The target is a blue (type 1) copper domain-containing protein from Paenibacillus.

Target sequence: MDPAKFNGTTAASAPAEVKTYRIDIKEFSFGSEPLTVEAGSKVIFTNYDDMKHNAVAVDGSFASPLLAKGESYTVTLDKAGTIDYYCEPHKSFMTGQIIVK

Starting nanobody, numbered sequentially along the chain: QVQLQESGGGLVQAGGSLRLSCAGSGRTSNFYSMAWFRQAPGKEREFVSSIRWADGKTVYRDSVKGRFTIARDNAANAVYLQMNSLKPEDTAVYYCAASDDENLLEYWGQGTQVTVSS

Predicted starting complex, target first:
């Protein structure tokens, strides 16, 4: 009996490393471009403005508290899709998008 | 009750200068901060500059550093924006904004048009 026939199967290597991405909140902005990440990635929002800001997903998948200068909020994005988000106090002009592949 | 009124906009040739003013009324205590934003046709409103009242700390959008100066007016809840070395890409409606605290830019003016001809 050829041993390879019984169990040559191993799971494809799991990607062991969780990728972490940063969104720097400054100048009343989340950045000019959508952020693209892989499913399971972490995203860290850090506020560099003196005004407090938060990040609230339109679809309800995350909602940070208001972040003072230097404070951060981390979210893990497990589900593929496009997430529109905004700063709640400044929603008329502070918006962003994360694309989860 | 609180009102912000911008003035000083207009048409200027590239390389020229303008000074925008914003005066706050309906309030006797200082704002926490005052700021300038701008919006060009077809673009999102964007931050230009701010000043924190207590200590005068200023912040500038990178593209205007060295060309624009925000300062407090001596007499009142008022600021000005000195705009030098103007470029066509500075063409926009400029809005004054103010906040009572670090949470919300609650007060907004109606805007003043700045047009920089090439």
């Amino acid at each position: 009996m050829d041993p390879a026939k019984f169990n040559g199967t191993t799971a494809a290597s799991a990607p062991a490393e969780v990728k972490t991405y940063r969104i720097d909140i400054k100048e009343f902005s989340f950045g000019s471009e959508p952020l693209t990440v892989e499913a399971g990635s972490k995203v860290i929002f850090t506020n560099y403005d003196d005004m407090k800001h938060n990040a609230v997903a339109v679809d309800g998948s995350f909602a940070s508290p208001l972040l003072a200068k230097g404070e951060s909020y981390t979210v893990t994005l497990d589900k593929a899709g496009t997430i529109d988000y905004y700063c709640e106090p400044h929603k008329s002009f502070m918006t962003g998008q994360i694309i989860v592949k | 009750q609180v009102q912000l009124q911008e003035s000083g906009g207009g048409l200027v040739q590239a390389g020229g200068s303008l000074r925008l003013s914003c005066a706050g009324s309906g309030r006797t205590s200082n704002f926490y901060s005052m700021a300038w934003f701008r919006q060009a046709p077809g673009k999102e409103r964007e931050f230009v500059s701010s000043i924190r009242w207590a200590d005068g700390k200023t912040v500038y959008r990178d593209s205007v550093k060295g060309r624009f100066t925000i300062a407090r007016d001596n007499a009142a809840n008022a600021v000005y924006l000195q705009m030098n070395s103007l470029k066509p890409e500075d063409t926009a409606v400029y809005y004054c904004a103010a906040s009572d605290d670090e949470n919300l830019l609650e007060y907004w003016g109606q805007g003043t048009q700045v047009t920089v001809s090439s």

All structures and binding outcomes described here are computed predictions, not measurements.

## Trial 1

What does p.Leu105Tyr do in the binder's CDR3, where leucine rests against target Phe28, Met51 and His90 and makes a backbone hydrogen bond to His90?

Result: It is predicted to be harmless but no better, so the parent, the best design so far, stays. Tyrosine keeps Phe28 and Met51 but loses His90. New contacts from binder Arg61 and Asp62 to target Glu27 may compensate.

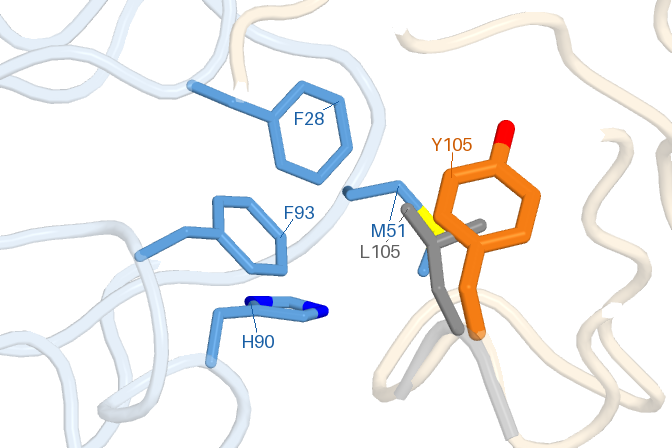
p.Leu105Tyr (old side chain gray, new orange) with target Phe28, Met51, His90 and Phe93 (blue). These views use one predicted model apiece and draw its polar contacts as dashes; the text follows the consensus of the predictions, so the two can differ.

## Trial 2

Binder Glu102 holds target Lys52 through packing, a salt bridge and a hydrogen bond between backbones. What follows from p.Glu102Pro?

Result: The variant badly underperforms in silico and is dropped. No reliable binding pose emerges. Proline lacks an amide hydrogen and restricts the loop, so it probably disrupts the backbone pairing.

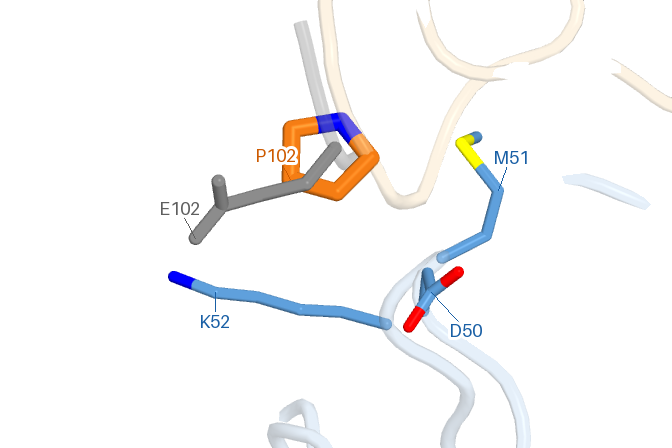
p.Glu102Pro overlaid on the parent's pose, with target Asp50, Met51 and Lys52.

## Trial 3

In the binder's CDR1, Tyr32 only grazes target Met51. How does p.Tyr32Trp fare?

Result: It is predicted to stabilize the complex and is carried forward. Tryptophan lies against target Asp50 and Met51, its larger ring probably covering surface that tyrosine could hardly reach.

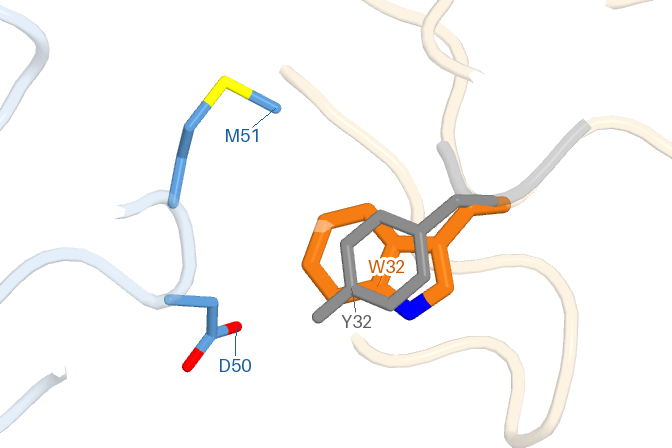
p.Tyr32Trp with target Asp50 and Met51.

## Trial 4

Binder Leu105 now contacts target Phe28 and Met51 and retains its hydrogen bond to His90. What about p.Leu105Arg?

Result: This replacement is predicted to be very harmful and is discarded. The binder cannot be placed with confidence, plausibly because burying a charge against these nonpolar side chains is costly.

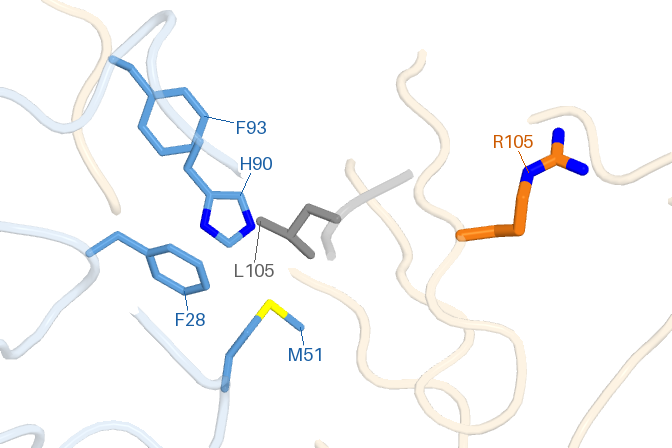
p.Leu105Arg overlaid on the parent's pose, with target Phe28, Met51 and His90.

## Trial 5

What happens with p.Asn103Glu, where the binder's CDR3 asparagine merely brushes target Met51, Lys52, Pro89 and His90?

Result: The variant outperforms the parent in silico and takes its place. Glutamate forms a salt bridge with target Lys52 and leans on Lys52 and Leu66, while binder Leu105 regains packing against target His90. Extra reach, charge or both may help.

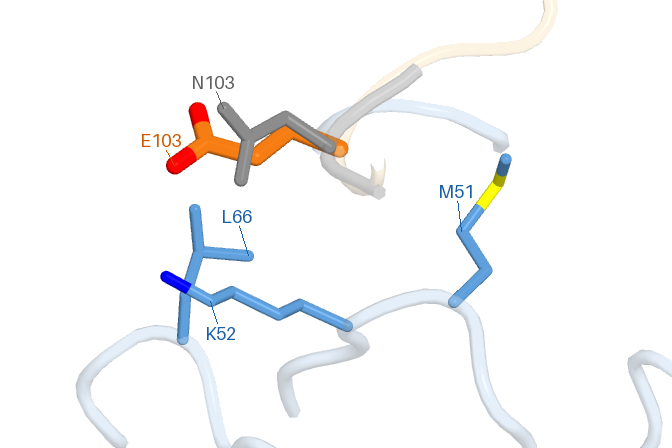
p.Asn103Glu with target Met51, Lys52 and Leu66.

## Trial 6

Binder Ser33, in CDR1, hardly reaches target Met51, while binder Glu102 grips target Lys52. What do p.Ser33Met and p.Glu102Asp do together?

Result: The pair is predicted to be helpful, and both are kept. Aspartate preserves the Lys52 contacts, and methionine only skims target Asp50 and Met51. Binder Arg52 gains packing against target Asp50, and binder Arg61 a salt bridge to target Glu27, though Leu105 loses its His90 packing. This trial cannot credit either replacement alone.

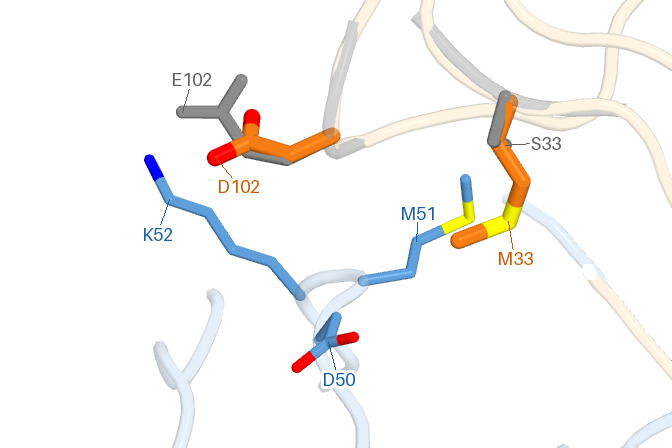
p.Ser33Met and p.Glu102Asp with target Asp50, Met51 and Lys52.

## Trial 7

How does p.Leu105Tyr behave in this parent, whose leucine still touches target Phe28 and Met51 and hydrogen-bonds to His90?

Result: Now it is predicted to destabilize the complex greatly, so leucine stays. Tyrosine keeps the packing but loses the bond. Binder Trp32 also stops packing against target Met51, as do binder Arg52 and Lys57 against target Asp50. The altered interface may have less room for the ring tolerated in trial 1.

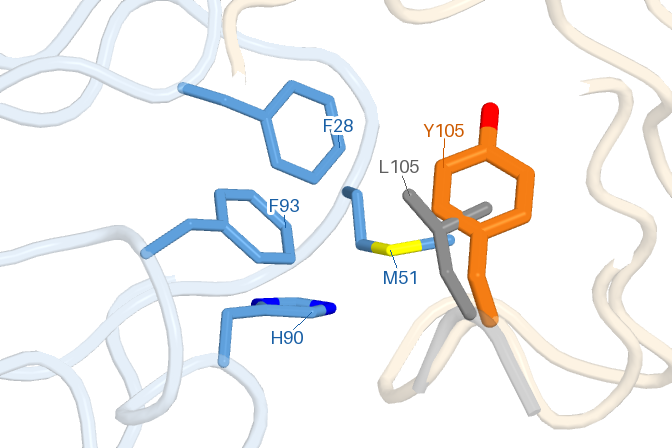
p.Leu105Tyr with target Phe28, Met51, His90 and Phe93.

## Trial 8

Binder Glu103 forms a salt bridge with target Lys52 and touches Leu66. What if p.Glu103Gln removes its charge?

Result: The variant matches the parent in silico and is not adopted. Glutamine loses the bridge but keeps Leu66, suggesting that reach matters more than charge here.

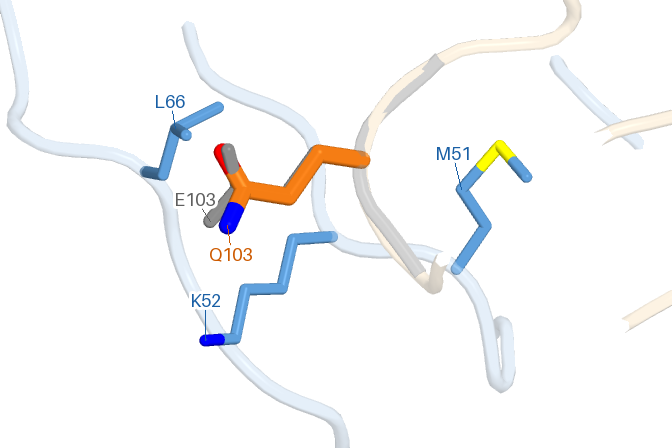
p.Glu103Gln with target Met51, Lys52 and Leu66.

## Trial 9

Binder Asp102 pairs with target Lys52, and binder Leu104 sits against target Pro89. What comes of p.Asp102Asn with p.Leu104Val?

Result: Together they are predicted to be harmless, and the parent stands. Valine still meets Pro89, and asparagine keeps the backbone bond and packing with Lys52. The salt bridges from position 102 to Lys52 and from binder Arg61 to target Glu27 disappear, so both seem dispensable.

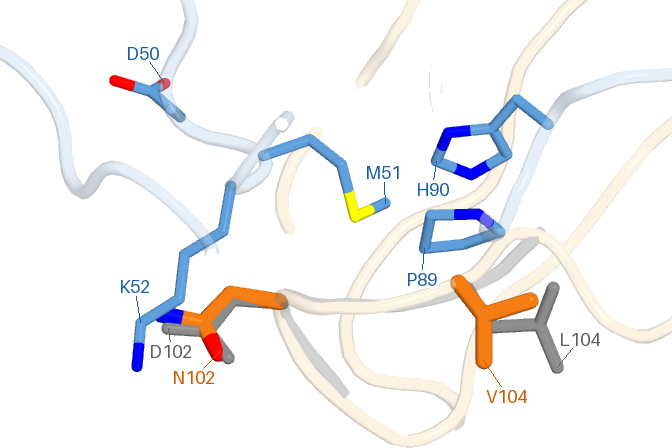
p.Asp102Asn and p.Leu104Val with target Lys52, Pro89 and His90.

## Trial 10

Ser99, in the binder's CDR3, lightly touches target Met51. What is the effect of p.Ser99Tyr?

Result: It is predicted to destabilize the complex severely and is rejected. Tyrosine presses against target Phe28 and Met51, while binder Leu105 loses both. The ring apparently crowds leucine out of its place.

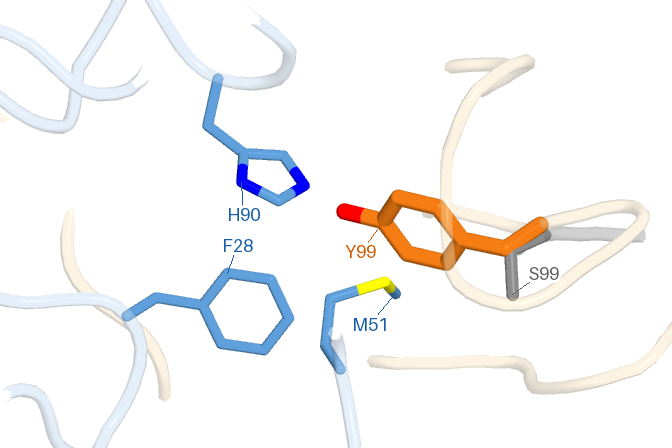
p.Ser99Tyr with target Phe28, Met51 and His90.

## Trial 11

Binder Asp102 engages target Lys52 through both backbone and side chain. What does p.Asp102Gly change?

Result: The variant underperforms in silico, so aspartate remains. Glycine keeps only the backbone bond. Binder Leu105 gains packing against target His90, and binder Arg61 loses its bridge to target Glu27. Since uncharged asparagine is tolerated, lost packing or added flexibility is a likelier cause than lost charge.

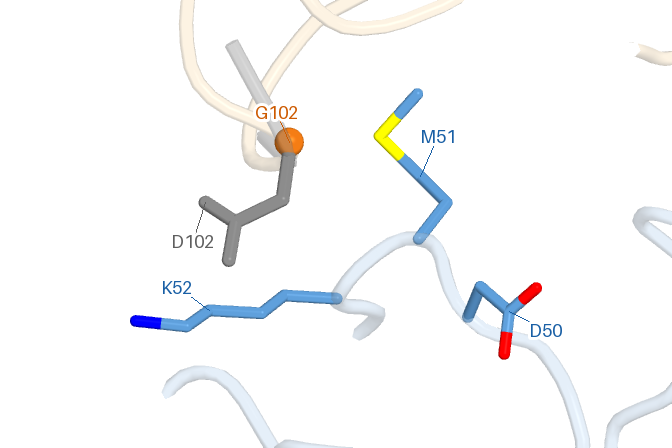
p.Asp102Gly with target Asp50, Met51 and Lys52.

## Trial 12

Phe31, in the binder's CDR1, has no consistent target contact. How does p.Phe31Leu compare?

Result: It is predicted to be neutral and is not kept. Leucine makes no lasting contact either, which may explain the tolerance, although binder Arg52 loses its packing against target Asp50.

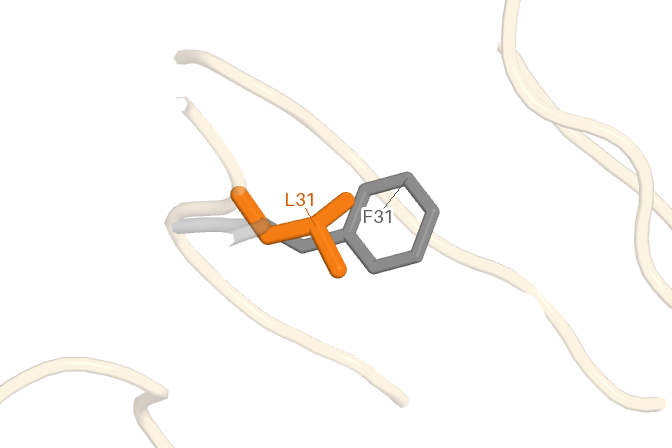
p.Phe31Leu, with no target residue near enough to draw.

## Trial 13

Binder Asp102 holds target Lys52, while binder Leu105 contacts target Phe28, Met51 and His90. What happens when p.Asp102Gly accompanies p.Leu105Phe?

Result: The combination underperforms by a wide margin in silico and is dropped. Glycine now only grazes Met51 and Lys52, and phenylalanine keeps Phe28 and Met51 without the His90 bond. Binder Arg52 loses packing with target Asp50, and binder Arg61 lets go of target Glu27. The setback exceeds that of glycine alone, suggesting that the ring adds strain.

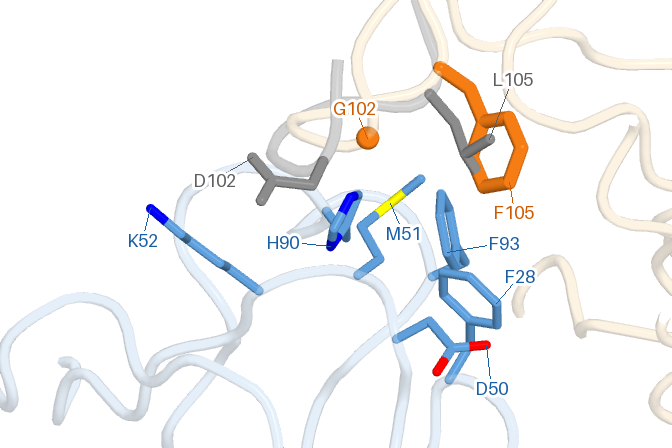
p.Asp102Gly and p.Leu105Phe with target Phe28, Met51, Lys52 and His90.

## Trial 14

What if p.Asp102Glu restores the binder's original residue, where aspartate has packing, a backbone bond and a salt bridge with target Lys52?

Result: In silico the variant is level with the parent, which stays. Glutamate keeps all but the salt bridge. This points to Met33 as the source of the gain in trial 6, though its faint contacts do not explain why.

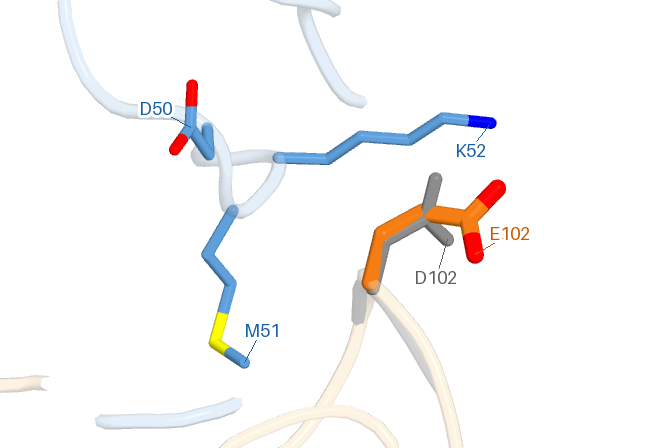
p.Asp102Glu with target Asp50, Met51 and Lys52.

## Trial 15

In CDR2, binder Lys57 lies against target Asp50 in a salt bridge, near the target's positive Lys69. What does p.Lys57Arg bring?

Result: The replacement is predicted to be harmless but is not carried forward. Arginine reproduces the contacts, and presumably the same balance of attraction and repulsion.

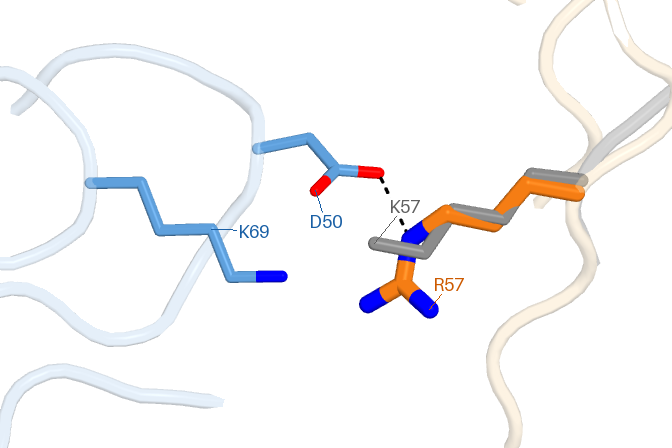
p.Lys57Arg with target Asp50 and Lys69.

## Trial 16

Binder Lys57 bridges to target Asp50, which binder Val59 scarcely touches. How do p.Lys57Glu and p.Val59His fare together?

Result: They are predicted neither to stabilize nor to destabilize the complex, leaving the parent in place. Glutamate loses the bridge and trades a like charge at target Lys69 for one at Asp50. Binder Arg61 also loses its bridge to target Glu27. A new hydrogen bond from histidine to Asp50 may offset these losses.

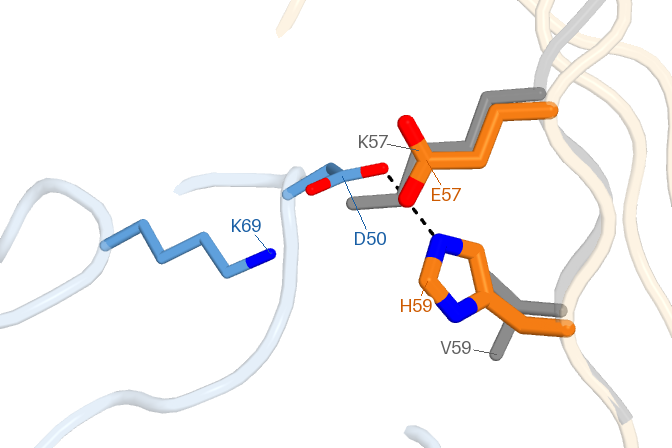
p.Lys57Glu and p.Val59His with target Asp50 and Lys69.

## Trial 17

Binder Arg52, also in CDR2, meets target Asp50 through packing and a salt bridge. What follows from p.Arg52Thr?

Result: It is predicted to be harmless, and the parent is retained. Threonine hardly reaches Asp50, but the bridge from binder Lys57 may suffice.

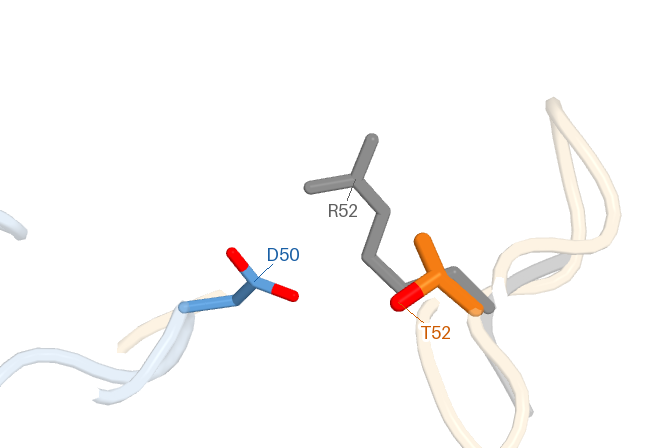
p.Arg52Thr with target Asp50.

## What does this target want from a binder?

The best design carries p.Tyr32Trp, p.Ser33Met, p.Glu102Asp and p.Asn103Glu. It far outperforms the starting nanobody in silico, and its interface is predicted with confidence.

Final sequence: QVQLQESGGGLVQAGGSLRLSCAGSGRTSNFWMMAWFRQAPGKEREFVSSIRWADGKTVYRDSVKGRFTIARDNAANAVYLQMNSLKPEDTAVYYCAASDDDELLEYWGQGTQVTVSS

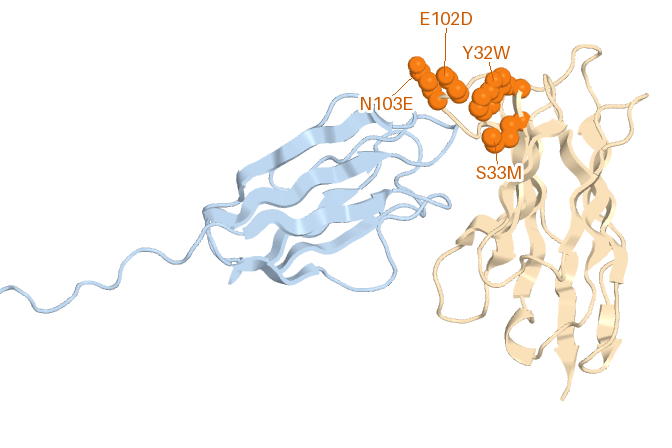
The final complex, with the target pale blue, the binder pale orange and the replaced side chains as orange spheres.

The predictions favor a close nonpolar fit around target Phe28 and Met51, with tryptophan at binder position 32, leucine at 105, a small residue at 99 and probably methionine at 33. Binder framework residues Phe37, Arg45, Phe47 and Trp108 cover target Phe28 and Phe93, though no trial varies them.

Near target Lys52 and Leu66, the predictions favor backbone pairing plus side-chain packing at binder position 102, as aspartate, glutamate and asparagine provide, and the reach of glutamate or glutamine at 103. Individual salt bridges appear less important, both here and at target Asp50.

They disfavor proline or glycine at binder position 102, tyrosine at 99 and arginine at 105. Aromatic rings at 105 also look risky, with tyrosine tolerated only in the starting design.